Biochemist: This site on the Cyclic-phosphate processing Receiver domain-containing protein mixes greasy and aromatic side chains with charged ones. How does a binder cover the former while satisfying the latter?

The target: MNYKLFLDDERHPAEDGWVVARSSKEAIEIVTQRGMPQELALDHDLGFKVWGISGFGQSTEYDTSRTFVRWLIDELDAGRLKLPADFKYSVHSQNPVGSRWLLLTMADIVFQFQPV

The starting minibinder, 87 residues long: REEEVSREEARRALVEVLGEEIVEKLLKKYGEEMILDLVRFVAILVYRGDKKAARELKARLKGRMSPEDRRRAREAWEDLRRAIEAQ

This is the structural model for those sequences.
Amino acid sequence: MNYKLFLDDERHPAEDGWVVARSSKEAIEIVTQRGMPQELALDHDLGFKVWGISGFGQSTEYDTSRTFVRWLIDELDAGRLKLPADFKYSVHSQNPVGSRWLLLTMADIVFQFQPV
Amino acid sequence: REEEVSREEARRALVEVLGEEIVEKLLKKYGEEMILDLVRFVAILVYRGDKKAARELKARLKGRMSPEDRRRAREAWEDLRRAIEAQ
């Protein structure tokens, strides 16, 4: 079943019809359940993780979509995921280094794994 | 094709992002052909948004790659990412 995945901790997609993930962990869960999306829109910075309100703990762990994209590479390399032939991606990060990293890495993915 | 991003153009773009010292290390490690052709692919796909041309370049490059060349290309992609991270 084709779907579009928008990964951003705060923003909403401009159009309807996107599945929204708010963290790298959530994106991994969605792709694990549904397979690779037909279209992927990525922010880079996803904020700090926040643990529960039950009194103890705060996350010092910063989340970025690099975690998700590195996981994608591993899954594609292992053959557990397959890239659709019409796969599309975009990057909407305002972090210039993060944006370049994502653009380079998604190009790598397309180079290595997108069928003709 | 004359409309394709040249290796010279790709080298300049890469130097603009990473600096000459880092680019020279990458070229020495992987060879000019490999690094600059990967960067040409990125430039066509990302900057020009020309999916057809990018697909055609990909097919030509991969058709010439041995299994060892493909392993080296994966290493090159990772080193390019690492260089970006060091910014």

Structural biologist: Nothing is measured here, so structures and outcomes alike are computed. Each mutant is compared with the template, the best design so far. Substituted residues are always the binder's, and those they touch are the target's.

Biochemist: Val17 grazes Arg100, Glu78 pairs with Arg70, and Gln87 rests on Val97. Imagine Val17Leu, Glu78Val and Gln87Phe together. How does affinity compare?

Structural biologist: It is predicted to be far lower, with no reliable pose. Losing the salt bridge may contribute, but the three effects can't be separated.

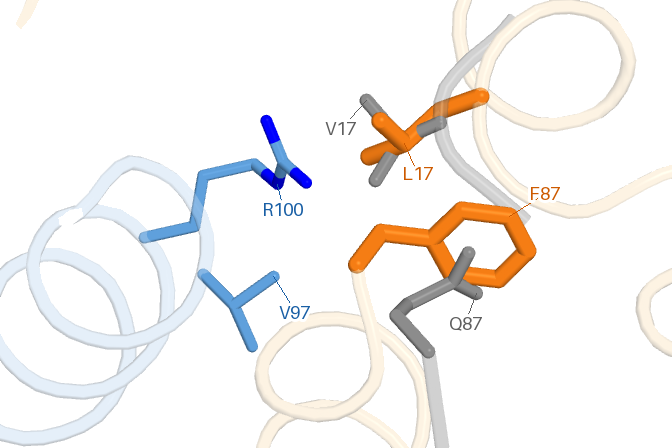
Val17Leu and Gln87Phe laid onto the template's pose near target Val97 and Arg100, with old side chains gray, new ones orange and target residues blue. Only one of the repeated predictions is pictured each time, with dashes for its possible hydrogen bonds; the text counts only contacts that most of the models share.

Biochemist: Phe41 covers Ala107 and Phe111, Leu45 meets Ala107 and Val110, and Trp77 spans Leu104, Ala107, Asp108 and Phe111. Tighter or looser after Phe41Leu, Leu45Phe and Trp77Val?

Structural biologist: Much looser, by prediction, and the placement is uncertain. Reshaping three neighbours at once plausibly spoils their fit to the hydrophobic patch.

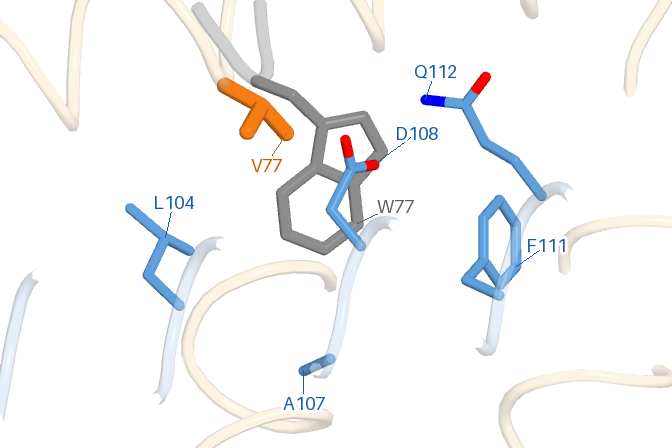
Trp77Val beside target Leu104, Ala107, Asp108 and Phe111.

Biochemist: Glu85 pairs with Arg66 and Arg70, and lies against Trp101, hydrogen-bonding to it. Is Glu85Gln, with Val17Leu and Leu45Asn, predicted to bind better?

Structural biologist: No, far worse, without a convincing pose. Glutamine lacks the charge for those arginines, and asparagine brings polarity to a greasy contact; either could hurt.

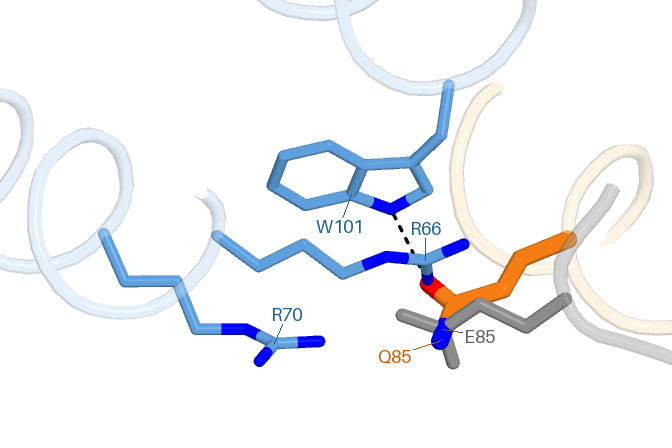
Glu85Gln near target Arg66, Arg70 and Trp101.

Biochemist: Arg55 has no steady partner. Lys62 leans on Phe111 and hydrogen-bonds to the backbone of Phe111 and Gln112. Do Arg55Trp, Lys62Arg and Glu85Asp improve on the template?

Structural biologist: No, predicted binding declines sharply. Trp55 reaches Val110, and Arg62 trades the Gln112 backbone for that of Gln114. Asp85 keeps only Arg66, perhaps being too short for its other partners. Binder Val42 and Ile84 gain Leu104, but binder Lys58 loses its bond to Val110, and Trp77 leaves Phe111.

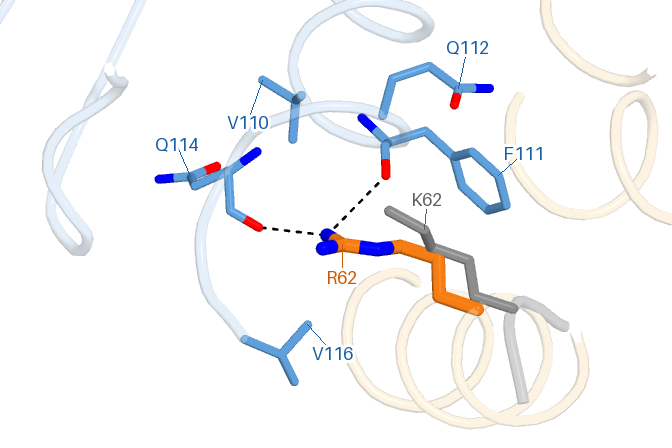
Lys62Arg near target Phe111, Gln112 and Gln114.

Biochemist: What would you expect from Trp77Phe alone, where the indole spans Leu104 to Phe111?

Structural biologist: Expect roughly unchanged binding, so the template stays. Phe77 gives up Ala107 but keeps Leu104, Asp108 and Phe111, while binder Gln87 gains a hydrogen bond to Arg100. A single ring apparently suffices.

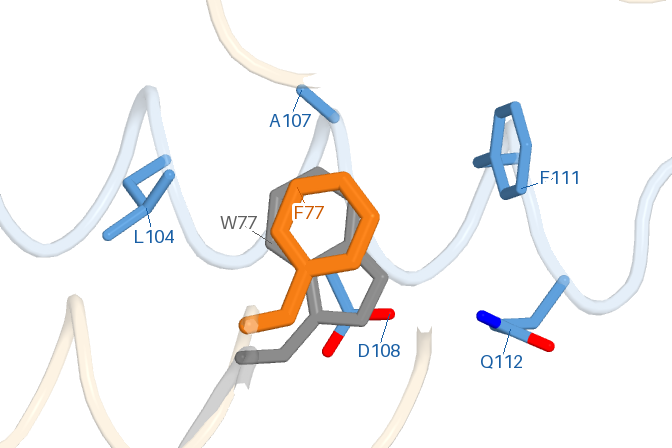
Trp77Phe against target Leu104, Ala107, Asp108 and Phe111.

Biochemist: Does Leu45Trp, at the contact with Ala107 and Val110, strengthen the hold?

Structural biologist: No, modelled binding gets much weaker. Trp45 keeps both contacts and hydrogen-bonds to Tyr89. Binder Arg74 gains a bond to Gln112, though Glu85 loses its bond to Trp101. The contacts hardly explain so large a drop; the bulk may shift how the binder sits.

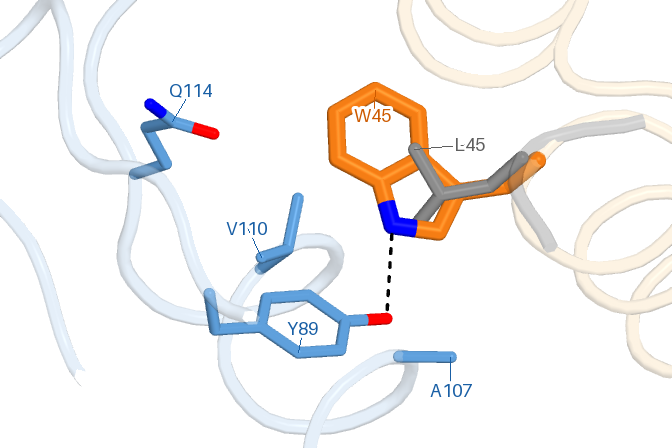
Leu45Trp near target Tyr89, Ala107 and Val110.

Biochemist: Leu61 touches Phe111, and Arg74 touches Gln112. Picture Leu45Ile, Leu61Ser and Arg74Lys. Where does affinity go?

Structural biologist: Far down in the prediction, with no dependable pose. Serine would remove some hydrophobic cover from Phe111, though no substitution is singled out.

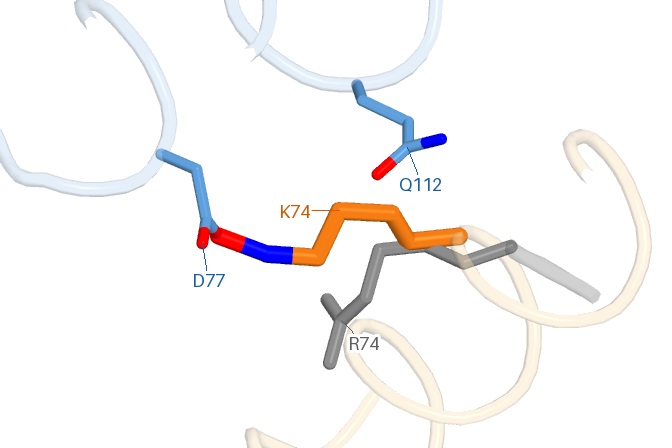
Arg74Lys near target Asp77 and Gln112.

Biochemist: Leu80 only brushes Leu104. Tighter or looser with Leu80Tyr, Leu45Met and Lys62Ala, at the lysine that binds the target's backbone?

Structural biologist: Predicted much looser, and no clear pose emerges. Alanine cannot supply lysine's hydrogen bonds, and tyrosine may crowd its neighbours.

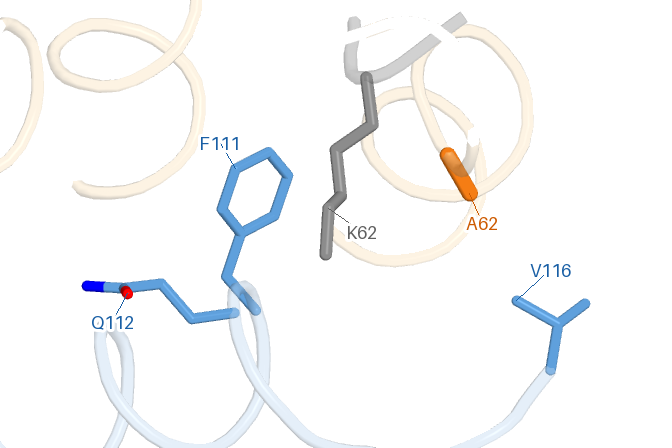
Lys62Ala near target Phe111, Gln112 and Val116.

Biochemist: Lys58 lies on Phe111 and bonds to the backbone of Val110 and Gln114. Arg81 pairs with Asp108 and covers Trp101, Leu104 and Thr105, close to the like-charged Arg70. Ile84 meets Arg100 and Trp101. Is Lys58Asn, Arg81Tyr and Ile84Val a better combination?

Structural biologist: No, it is predicted far worse, its position unresolved. Tyrosine removes the possible repulsion but also the salt bridge, and the shorter side chains may not reach their partners.

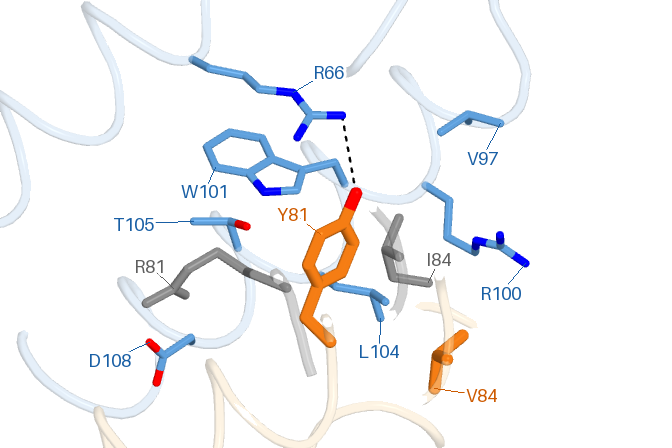
Arg81Tyr and Ile84Val near target Arg100, Trp101, Leu104 and Asp108.

Biochemist: Take Lys58Gln and Ile84Leu at those same contacts, plus Phe41Leu over Ala107 and Phe111. Any improvement?

Structural biologist: No, computed binding falls steeply, with no trustworthy pose. Phe111 may suffer twice, losing an aromatic neighbour and a lysine.

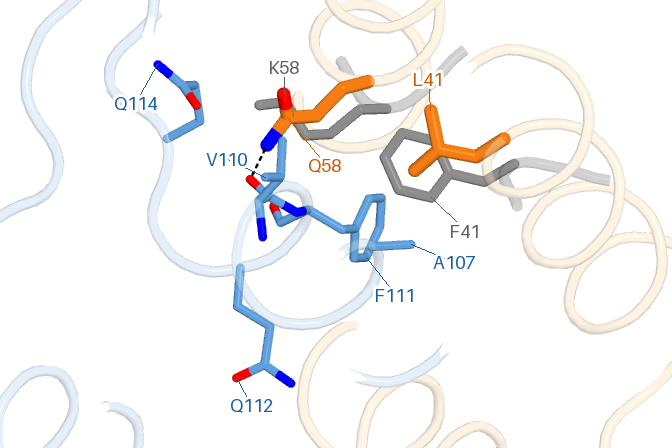
Lys58Gln and Phe41Leu near target Ala107, Val110, Phe111 and Gln114.

Biochemist: What do you expect from Arg74Lys by itself, where arginine rests on Gln112?

Structural biologist: Stronger predicted binding, and this becomes the template. Lys74 forms a salt bridge with the target's Asp77, which probably explains the gain. The earlier triple containing it therefore likely suffers from Leu45Ile, Leu61Ser or both.

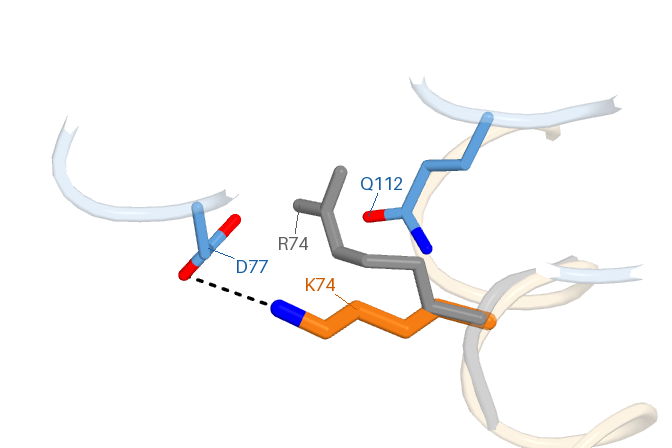
Arg74Lys beside target Asp77 and Gln112.

Biochemist: Val42 skims Leu104 and Ala107, Lys58 holds the target's backbone, and Glu78 pairs with Arg70. Do Val42His, Lys58Phe and Glu78Gln strengthen binding?

Structural biologist: No, it is predicted much weaker, with no settled pose. Two charged partners disappear, and a polar ring faces hydrophobic surface; any of these could matter.

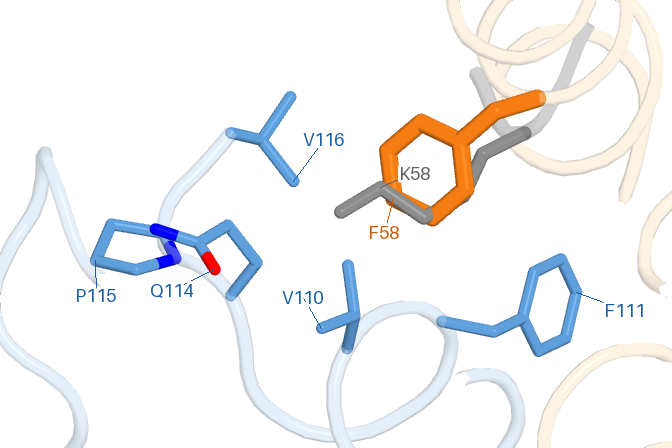
Lys58Phe near target Val110, Phe111 and Gln114.

Biochemist: Lys51 grazes Lys88, binder Trp77 now covers Leu104, Asp108 and Phe111, and Arg81 pairs with Asp108. Imagine Lys51Arg, Trp77Phe and Arg81Pro. How does affinity compare?

Structural biologist: Far lower, as modelled, and the pose is doubtful. Trp77Phe is tolerated alone on the starting design, so I suspect proline, which forfeits the salt bridge and tends to disrupt helices.

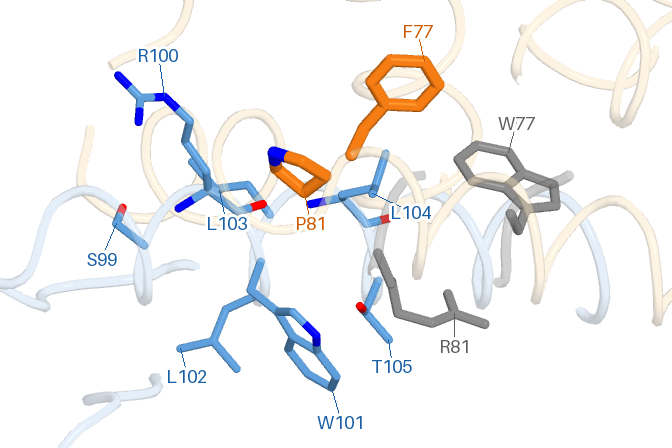
Arg81Pro and Trp77Phe laid onto the template's pose, near target Arg100, Trp101, Leu104 and Thr105.

Biochemist: Ala73 makes no steady contact. Tighter or looser after Ala73Ser?

Structural biologist: Much looser in the prediction. Ser73 just grazes Phe111, while binder Glu78 and Arg81 both lose their proximity to Arg70, ending a salt bridge and a possible repulsion. The helix may shift, but the contacts leave the size of the loss unexplained.

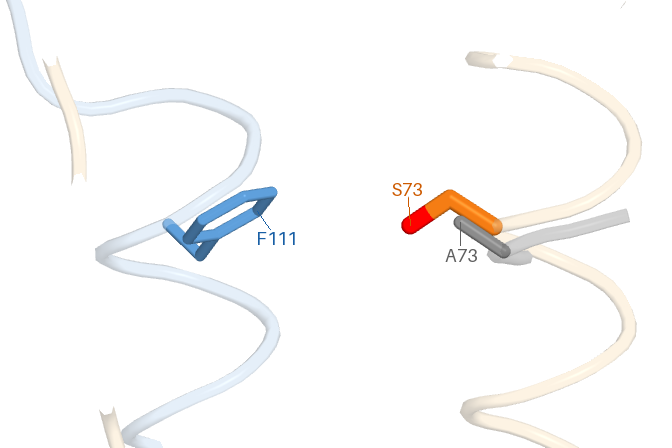
Ala73Ser beside target Phe111.

Biochemist: Leu45 sits on Ala107 and Val110, Val46 on Leu103, and Trp77 on Leu104, Asp108 and Phe111. Is the Leu45Ala, Val46Ser and Trp77Phe mutant predicted to bind better?

Structural biologist: Yes, far better, and it becomes the template, retaining Lys74. Ala45 only skims Tyr89. Ser46 still touches Leu103 and hydrogen-bonds to its backbone and to Tyr89. Phe77 keeps tryptophan's partners. Binder Val42 now settles on Leu104 and Ala107, and Tyr47 on Leu103. Smaller side chains may let this helix approach more closely, but the credit belongs to the combination.

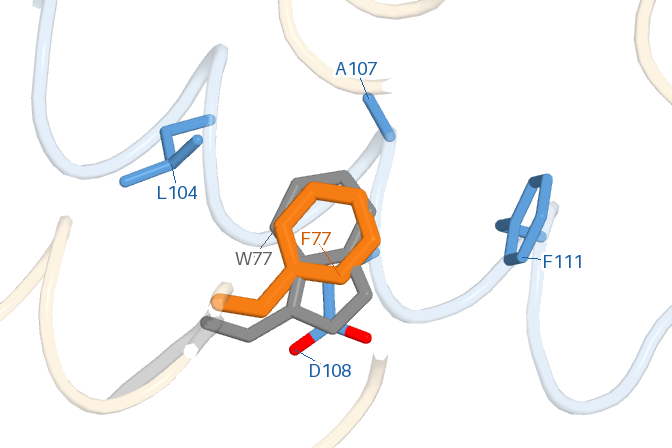
Trp77Phe against target Leu104, Ala107, Asp108 and Phe111.

Biochemist: With Ser46 bonded to Tyr89 and Leu103, Tyr47 on Leu103 and Leu80 on Leu104, do Ser46Pro, Tyr47Arg and Leu80Ala improve on the template?

Structural biologist: No, predicted binding drops greatly. Pro46 and Arg47 make no steady contact, although Ala80 still touches Leu104. Binder Val17 gains a backbone hydrogen bond to Arg100, but Phe41 loses Ala107, Ile84 loses Leu104, and Lys74 loses Asp77. Proline lacks the hydroxyl and may bend the helix, which could contribute.

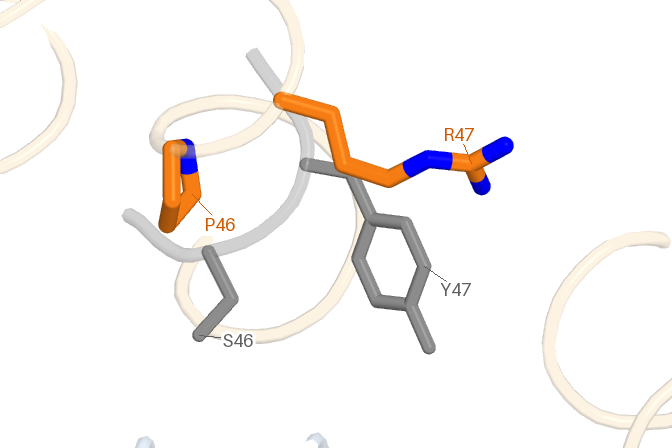
Ser46Pro and Tyr47Arg, with the template laid onto the mutant's pose and no target residue drawn.

Biochemist: Which design is best overall?

Structural biologist: The one carrying Leu45Ala, Val46Ser, Arg74Lys and Trp77Phe. It is predicted to bind far better than the start, with a confidently modelled interface.

Its sequence: REEEVSREEARRALVEVLGEEIVEKLLKKYGEEMILDLVRFVAIASYRGDKKAARELKARLKGRMSPEDRRRAKEAFEDLRRAIEAQ

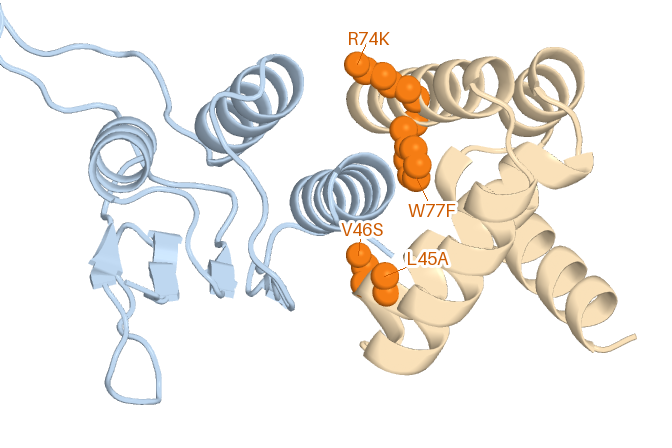
The whole final complex, target pale blue and binder pale orange, with side chains that differ from the start as orange spheres.

Biochemist: So what does this target want?

Structural biologist: The predictions favor hydrophobic cover for its Leu103, Leu104, Ala107 and Phe111, supplied by binder Leu38, Phe41, Val42, Tyr47, Leu61, Met65, Leu80, Ile84 and an aromatic at 77. They favor small residues at binder 45 and 46 as a set, with serine's hydroxyl reaching target Tyr89 and the Leu103 backbone.

Around that core, binder Lys58 and Lys62 bond to the target's backbone, Lys74 pairs with target Asp77, Arg81 with Asp108, and Glu85 with Arg70. Of these, only Lys74 has support from a single substitution. The predictions disfavor tryptophan at binder 45 and serine at 73 and, less certainly because they come in combinations, helix prolines and removal of those charged partners.